# Reading a minibinder's interface with an anti-sigma factor antagonist

Our target, a bacterial anti-sigma factor antagonist: MQTLKIMQSMDRDDDTIRILACEGYMNFETYDYAMDIVNRLIQHGINRIVFDLSEVEYISSSGWAVFLGPSNTARSFGGDVKIAAMKDQVKFVFEALELNNVIESYDTVEKAVAAFKKKGN

Our starting design, a 70-residue minibinder: MNDEMIEEMLEIAERMVKAMKRLKKEGQPEKLRMIIEEAEELVDDMGDDGQEFKEIMEDVIRSLEEVLEE

Folding the sequences together gives this model.
Amino acid sequence: MQTLKIMQSMDRDDDTIRILACEGYMNFETYDYAMDIVNRLIQHGINRIVFDLSEVEYISSSGWAVFLGPSNTARSFGGDVKIAAMKDQVKFVFEALELNNVIESYDTVEKAVAAFKKKGN
Amino acid sequence: MNDEMIEEMLEIAERMVKAMKRLKKEGQPEKLRMIIEEAEELVDDMGDDGQEFKEIMEDVIRSLEEVLEE
Repeated sequence: MQTLKIMQSMDRDDDTIRILACEGYMNFETYDYAMDIVNRLIQHGINRIVFDLSEVEYISSSGWAVFLGPSNTARSFGGDVKIAAMKDQVKFVFEALELNNVIESYDTVEKAVAAFKKKGN
Repeated sequence: MNDEMIEEMLEIAERMVKAMKRLKKEGQPEKLRMIIEEAEELVDDMGDDGQEFKEIMEDVIRSLEEVLEE
């Protein structure tokens, strides 16, 4: 019954930045869906990606893998995969696993977008 | 599950071991229990694909659960 919905949009001012608005659960049953979307974007040259996690209720241990490989790939093309707006329980696990050392996170989507615009990362 | 995904899950598993050891050392049993539950889920998700590392993780979890029962 746990599902994941992802809606894509471009940043209003910079269409090289793709925003993936996620809703639901990122876990072993749904990670393939998220992984396929992000990998297709990078394969087609879209490598500046923000995951909006504001409506994500839970990310399992296997769900975190969605961000690791794709972020490395995006960086190899001069972009990145950034995450934004984690709910408190999601953020606790993110910080406990010290994923903040390898994945850039921001309190809001707007701050993640601004980070792309102000530096090369 | 492909090889790239297996490698990413193994990295997460390594981070979980470090987190569990840190939380035990800091004396945070409720937070440690939460991360143990996440580690048990990861072990279940990996199935046969990471059997050797899965066995190591299970040993770590078991030793930490015994400490929590005190």

The site combines a largely hydrophobic helical surface on the target, including Y31, W64, A65, L68, F92 and L97, with polar S61 and S62. Target loops add F28, Y58 and E98. The binder lays its first two helices across this site.

All structures and binding outcomes here are computed, not measured. Each candidate changes the running best and is compared with it.

## 1. M1I/A19L/R22I/D45Q

Binder R22 hydrogen-bonds to target A96's backbone and forms a salt bridge with E98. Binder D45 meets target F28 and S62, while M1 and A19 are peripheral.

This candidate is expected to reduce affinity. Q45 keeps aspartate's partners, but I22 loses arginine's, and the second helix loosens at target F92. Those losses may outweigh the new contacts, including a salt bridge from binder K18.

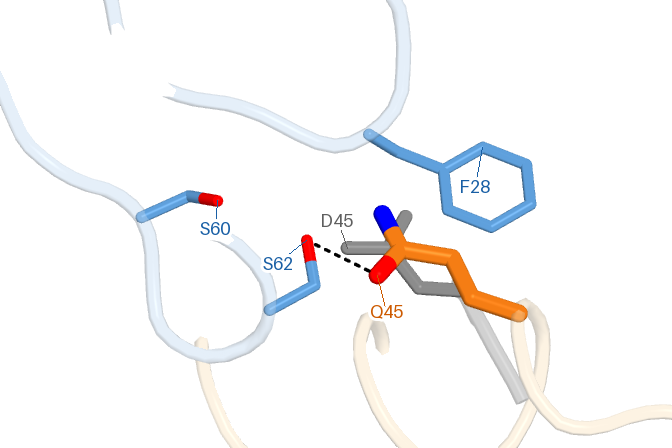
D45Q beside target F28, S60 and S62, with the old side chain gray, the new one orange and target residues blue. In every panel, a dashed line is a polar contact in that particular model; the text counts only contacts that most of the models share.

## 2. M1H/E4Q/E8V/L42H

Binder E8 touches target L68 and hydrogen-bonds to G69's backbone, and binder L42 rests against target S61. M1 and E4 only graze the target.

Affinity is expected to hold steady. V8 trades its hydrogen bond for contact with target A65, while H42 gains one to target S61, so the exchanges may cancel.

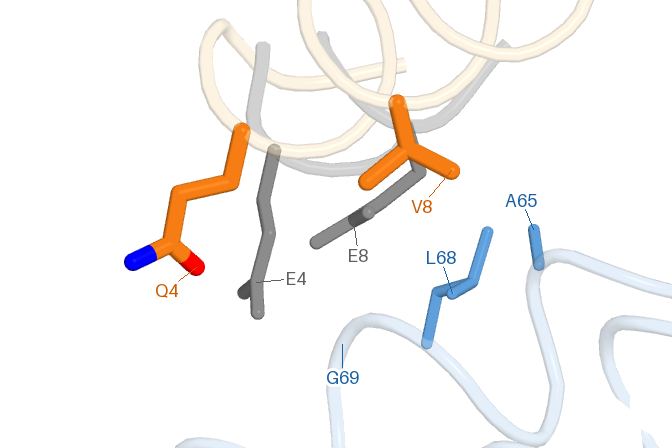
E8V and E4Q near target A65, L68 and G69.

## 3. M5F/E8Y/I12T/R22V

Alongside E8 and R22, we change M5, which meets target Y31, S62 and A65, and I12, which spans target S61, W64, A65 and L68.

The set is expected to reduce affinity sharply. Both new rings find partners, but T12 retains only target S61 and V22 loses contact. Giving up central hydrophobic cover and a salt bridge plausibly contributes.

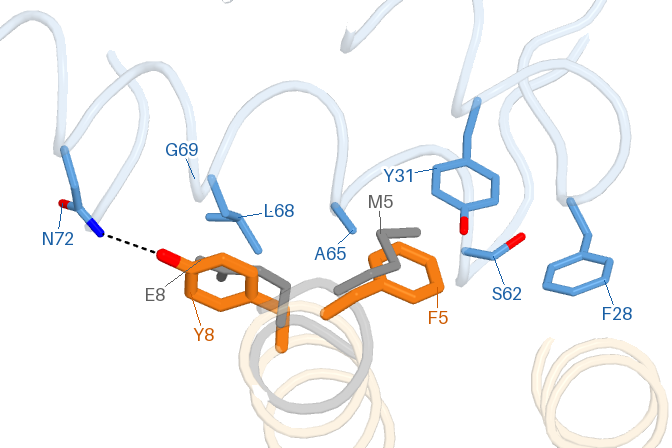
M5F and E8Y near target Y31, A65, L68 and N72.

## 4. I35F

Binder I35, in the second helix, touches target F92.

Phenylalanine is expected to leave affinity about the same, although it also reaches target V93, A96 and L97. More contact does not automatically improve a prediction.

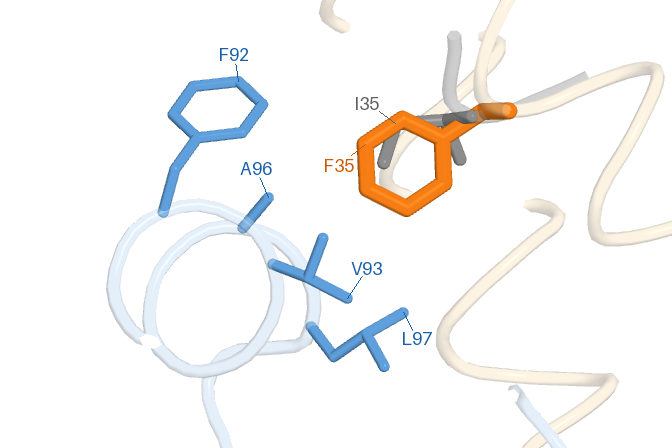
I35F with target F92, V93, A96 and L97.

## 5. M34E

Next door, binder M34 also lies against target F92.

A large reduction in affinity is expected, and no reliable bound arrangement emerges. Glutamate probably makes a poor neighbor for the aromatic ring, which cannot compensate a charge shielded from water.

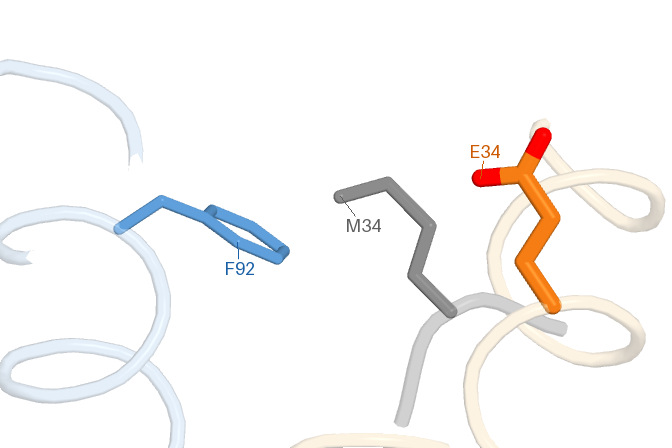
M34E near target F92, with the variant overlaid on the earlier design's pose.

## 6. E65A

Binder E65 sits in the third helix, with no lasting target contact.

We expect essentially unchanged affinity. The alanine also stays clear of the target, which likely explains the indifference.

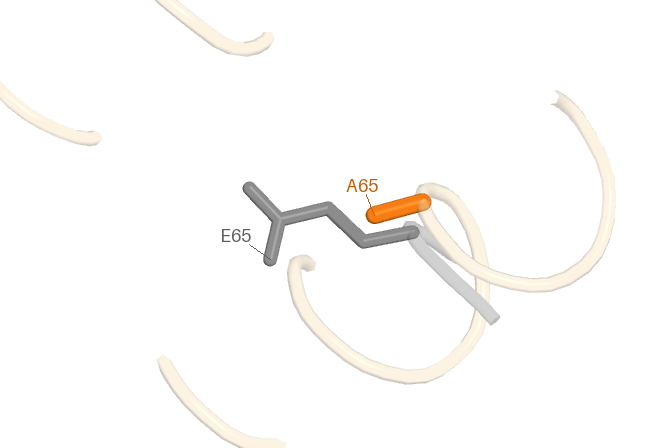
E65A, with no target residue close enough to draw.

## 7. E41K

Binder E41 hydrogen-bonds to target Y58.

Reversing the charge is expected to make little difference to affinity. Lysine bonds to the same tyrosine, whose hydroxyl can either donate or accept.

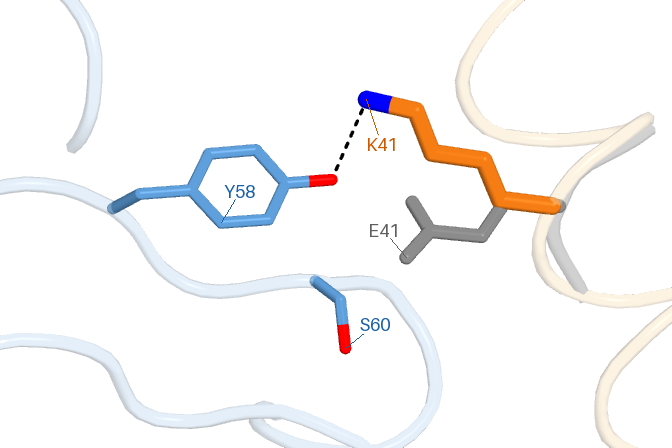
E41K beside target Y58 and S60.

## 8. E8I/R15E/M16I/E41T

Besides E8 and E41, this changes M16, which touches target S61 and L97, and R15, which hydrogen-bonds to the target backbone at L97 and E98.

Together they are expected to reduce affinity. E15 loses those bonds and puts negative charge near target E98, making repulsion a suspect. However, I8 and T41 also lose hydrogen bonds, and I16 leaves target S61.

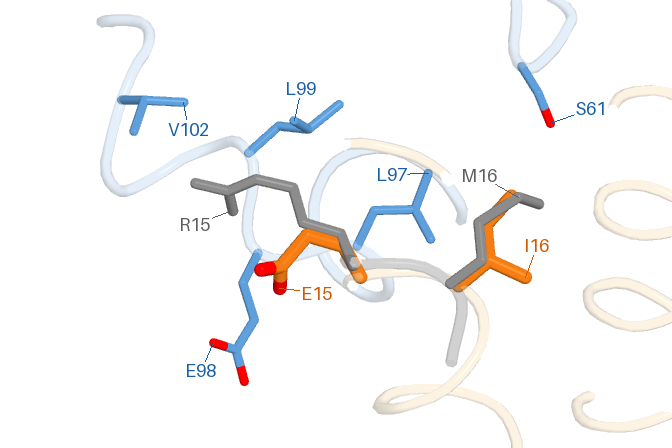
R15E and M16I near target S61, L97, E98 and L99.

## 9. E41Y

We return to binder E41 and its bond to target Y58.

Expected affinity stays about level. The new tyrosine only brushes target Y58, suggesting that the hydrogen bond is dispensable.

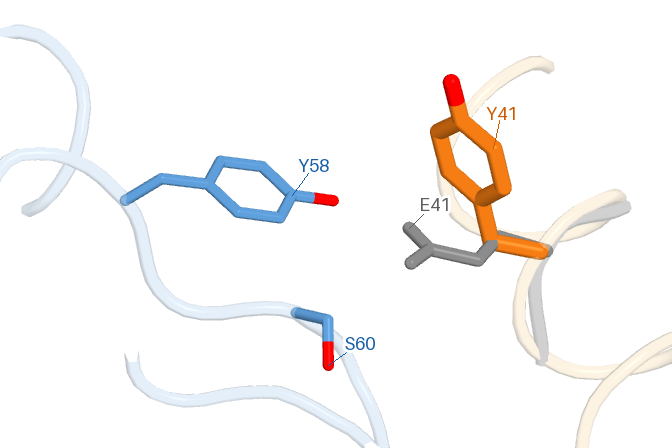
E41Y beside target Y58 and S60.

## 10. M5Y/E8L/M16W/D45F

Binder M5 and E8 face the target around A65 and L68, M16 meets target L97, and D45 hydrogen-bonds to target S62.

This combination is expected to reduce affinity greatly. Y5 keeps only target Y31, L8 and F45 make no hydrogen bonds, and W16 keeps methionine's partners. Lost polar pairing or added bulk could be responsible.

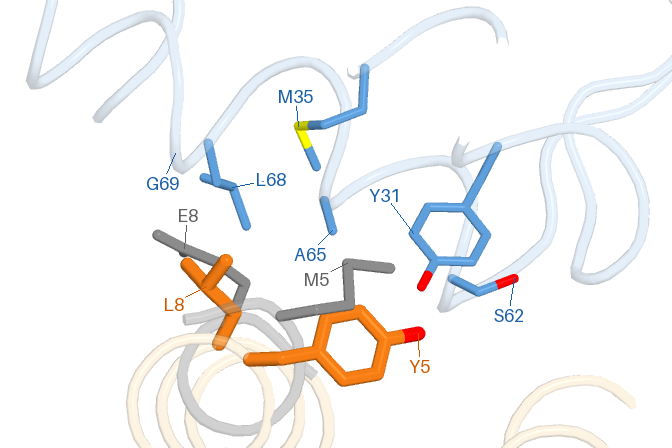
M5Y and E8L near target Y31, S62, A65 and L68.

## 11. L42Q

Binder L42 leans on target S61.

Glutamine is expected to reduce affinity, despite adding a hydrogen bond to that serine. Binder E41 loses its bond to target Y58, but that seemed dispensable, and polar histidine was tolerated here in candidate 2. The contacts offer no clear explanation.

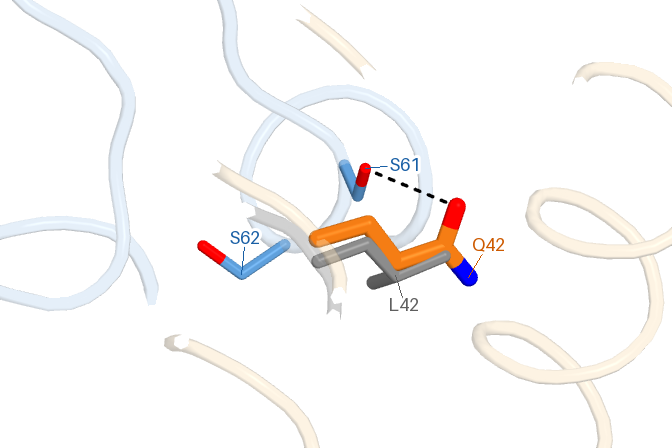
L42Q beside target S61 and S62.

## 12. M9I/E11K/I12L/K31E

Binder M9 and E11 skim target S62 and L68, respectively. Binder I12 covers the patch around target W64, and K31 lies along target F92.

Affinity is expected to fall steeply, and the complex cannot be modelled reliably. Reshaping position 12 or placing an acid near target F92 might be costly, but neither is tested alone.

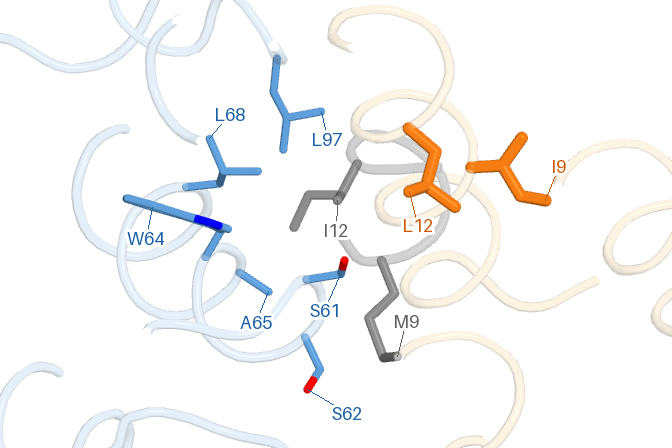
I12L and M9I near target S62, W64 and L68, with the variant overlaid on the earlier design's pose.

## 13. M5Q/M9F/I35F/L64V

Binder M5 meets target Y31, S62 and A65, M9 grazes target S62, and I35 touches target F92. Binder L64 lies outside the interface.

These changes are expected to enhance affinity, and all four carry forward into a new running best. Q5 keeps only target Y31, while F9 spreads across target F28, Y31, S62 and A65. F35 again covers the hydrophobic patch by target F92. Since I35F alone was neutral, F9 nestling among aromatic rings is an appealing explanation, though the gain belongs to the group.

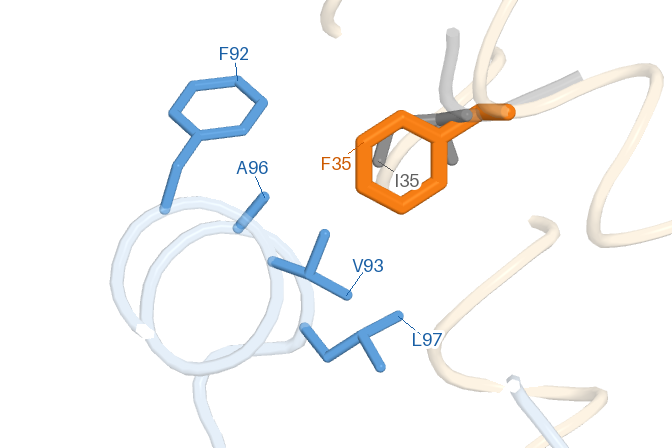
I35F with target F92, V93, A96 and L97.

## 14. Q5M/I6V/E8P/D45I

In the running best, Q5 touches target Y31, E8 hydrogen-bonds to target Y31 and G69, and D45 to target S62. Binder I6 has no steady partner.

We expect this set to reduce affinity. M5 adds target M35, but those hydrogen bonds disappear and binder F9 leaves target F28. Proline may also distort the first helix.

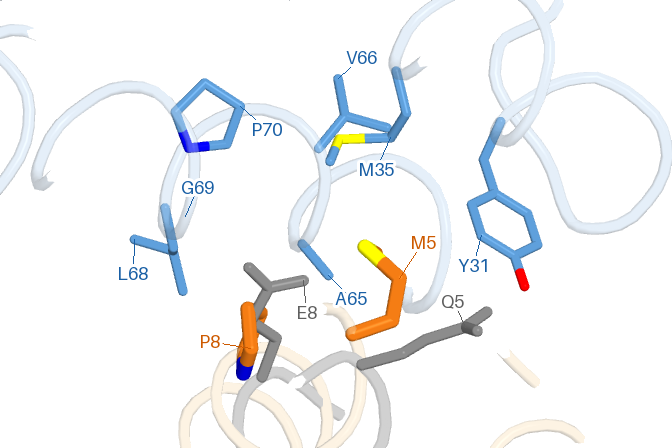
E8P and Q5M near target Y31, M35, A65 and G69.

## 15. E8K/F9M/E41I/D45L

Binder F9 sits by target F28 and Y31, while E8, E41 and D45 all hydrogen-bond to the target.

The expected reduction in affinity is large. M9 reaches only target S62, the three acids' hydrogen bonds vanish, and binder L42 loses its hold on the target serines. Aromatic and polar losses probably add up.

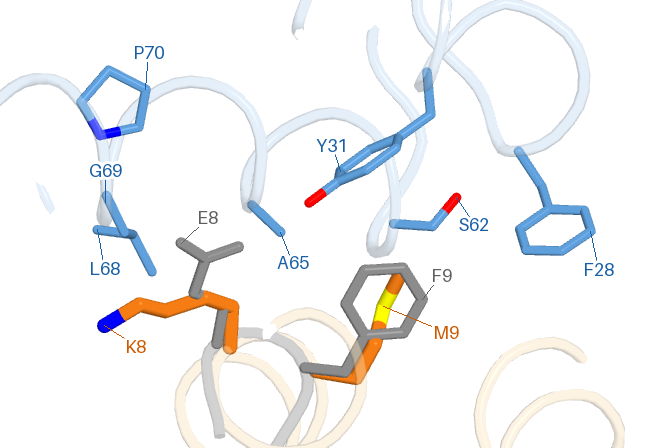
E8K and F9M near target F28, Y31, S62 and L68.

## 16. Q5R/R15K/A19L/M34T

Binder Q5 touches target Y31, R15 grips the target backbone at L97 and E98, A19 grazes target A96, and M34 meets target F92.

This candidate is expected to reduce affinity severely and yields no dependable docking. Lysine keeps arginine's charge but may not reproduce its hydrogen bonds, and threonine offers less nonpolar surface than methionine. Both explanations remain conjecture.

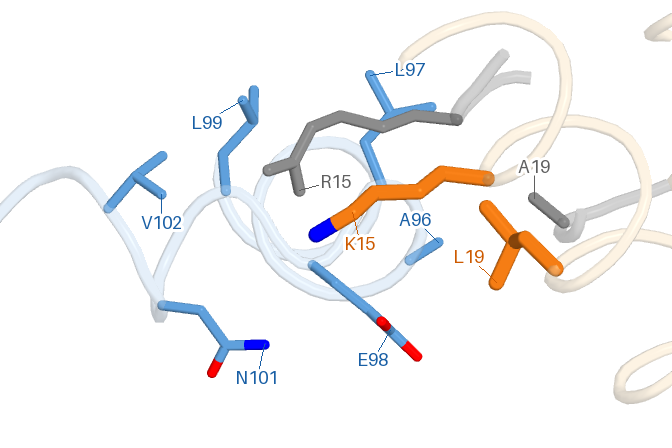
R15K and A19L near target A96, L97 and E98, with the variant overlaid on the earlier design's pose.

## 17. E4L/E8Q/M16E/F35Q

Binder M16 and F35 both touch target L97, with F35 also covering F92. Binder E8 bonds to target Y31 and G69, while E4 is free.

Expected affinity drops substantially. Q8 loses its hydrogen bonds, while E16 and Q35 form new ones to target S61. Binder positions 34 and 35 both leave target F92, so the new bonds likely fail to repay the lost hydrophobic cover.

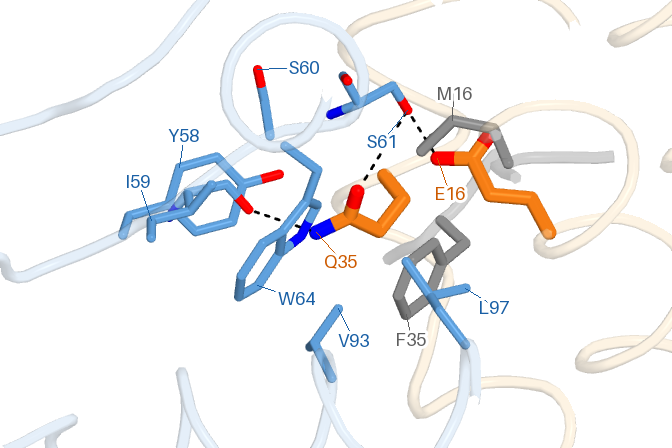
F35Q and M16E near target S61, V93 and L97, with the old binder overlaid on the new pose.

## 18. M16Y

Binder M16 lies between target S61 and L97.

Tyrosine is expected to enhance affinity and carries forward. It keeps the same partners while a few neighboring contacts lapse, so contacts alone do not explain the gain. Its ring may fit this partly polar spot better, although tryptophan's presence in candidate 10 cautions against assuming any ring will do.

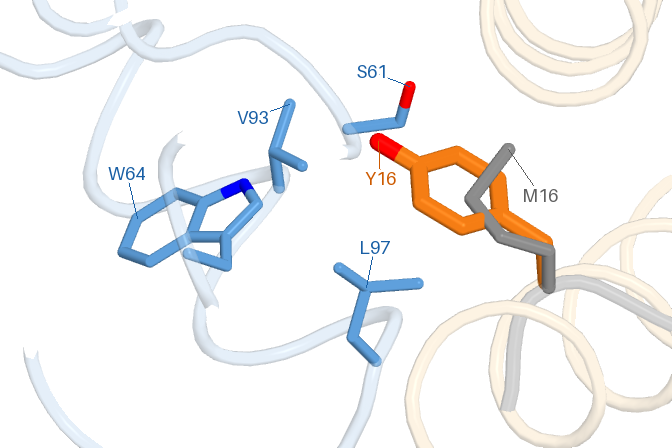
M16Y with target S61, W64, V93 and L97.

## What this target wants

The overall best is candidate 18, which carries M5Q/M9F/M16Y/I35F/L64V. It has a confidently modelled interface and is expected to enhance affinity over the start.

Its sequence: MNDEQIEEFLEIAERYVKAMKRLKKEGQPEKLRMFIEEAEELVDDMGDDGQEFKEIMEDVIRSVEEVLEE

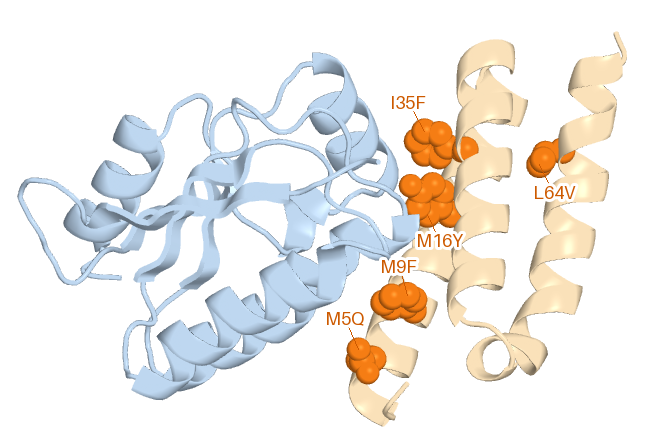
The whole final complex, target pale blue and binder pale orange, with side chains that differ from the start as orange spheres.

On the binder's first helix, the predictions favor F9 by target F28 and Y31, I12 over target W64 and L68, and Y16 against target L97. They favor keeping R15, K18 and R22 around target E98, for backbone hydrogen bonds and complementary charge. Of these choices, only Y16 is tested alone.

On the second helix, they favor nonpolar side chains at binder 34 and 35 over target F92, with methionine at 34 and isoleucine or phenylalanine at 35. Binder L42 and D45 suit the target's serines, and E38 hydrogen-bonds to target Y58. Binder positions 41 and 65 appear tolerant.

The predictions argue against glutamate at binder 34 and glutamine at 42. More tentatively, they discourage acids near target E98, proline within the first helix, and trading hydrophobic cover for extra hydrogen bonds.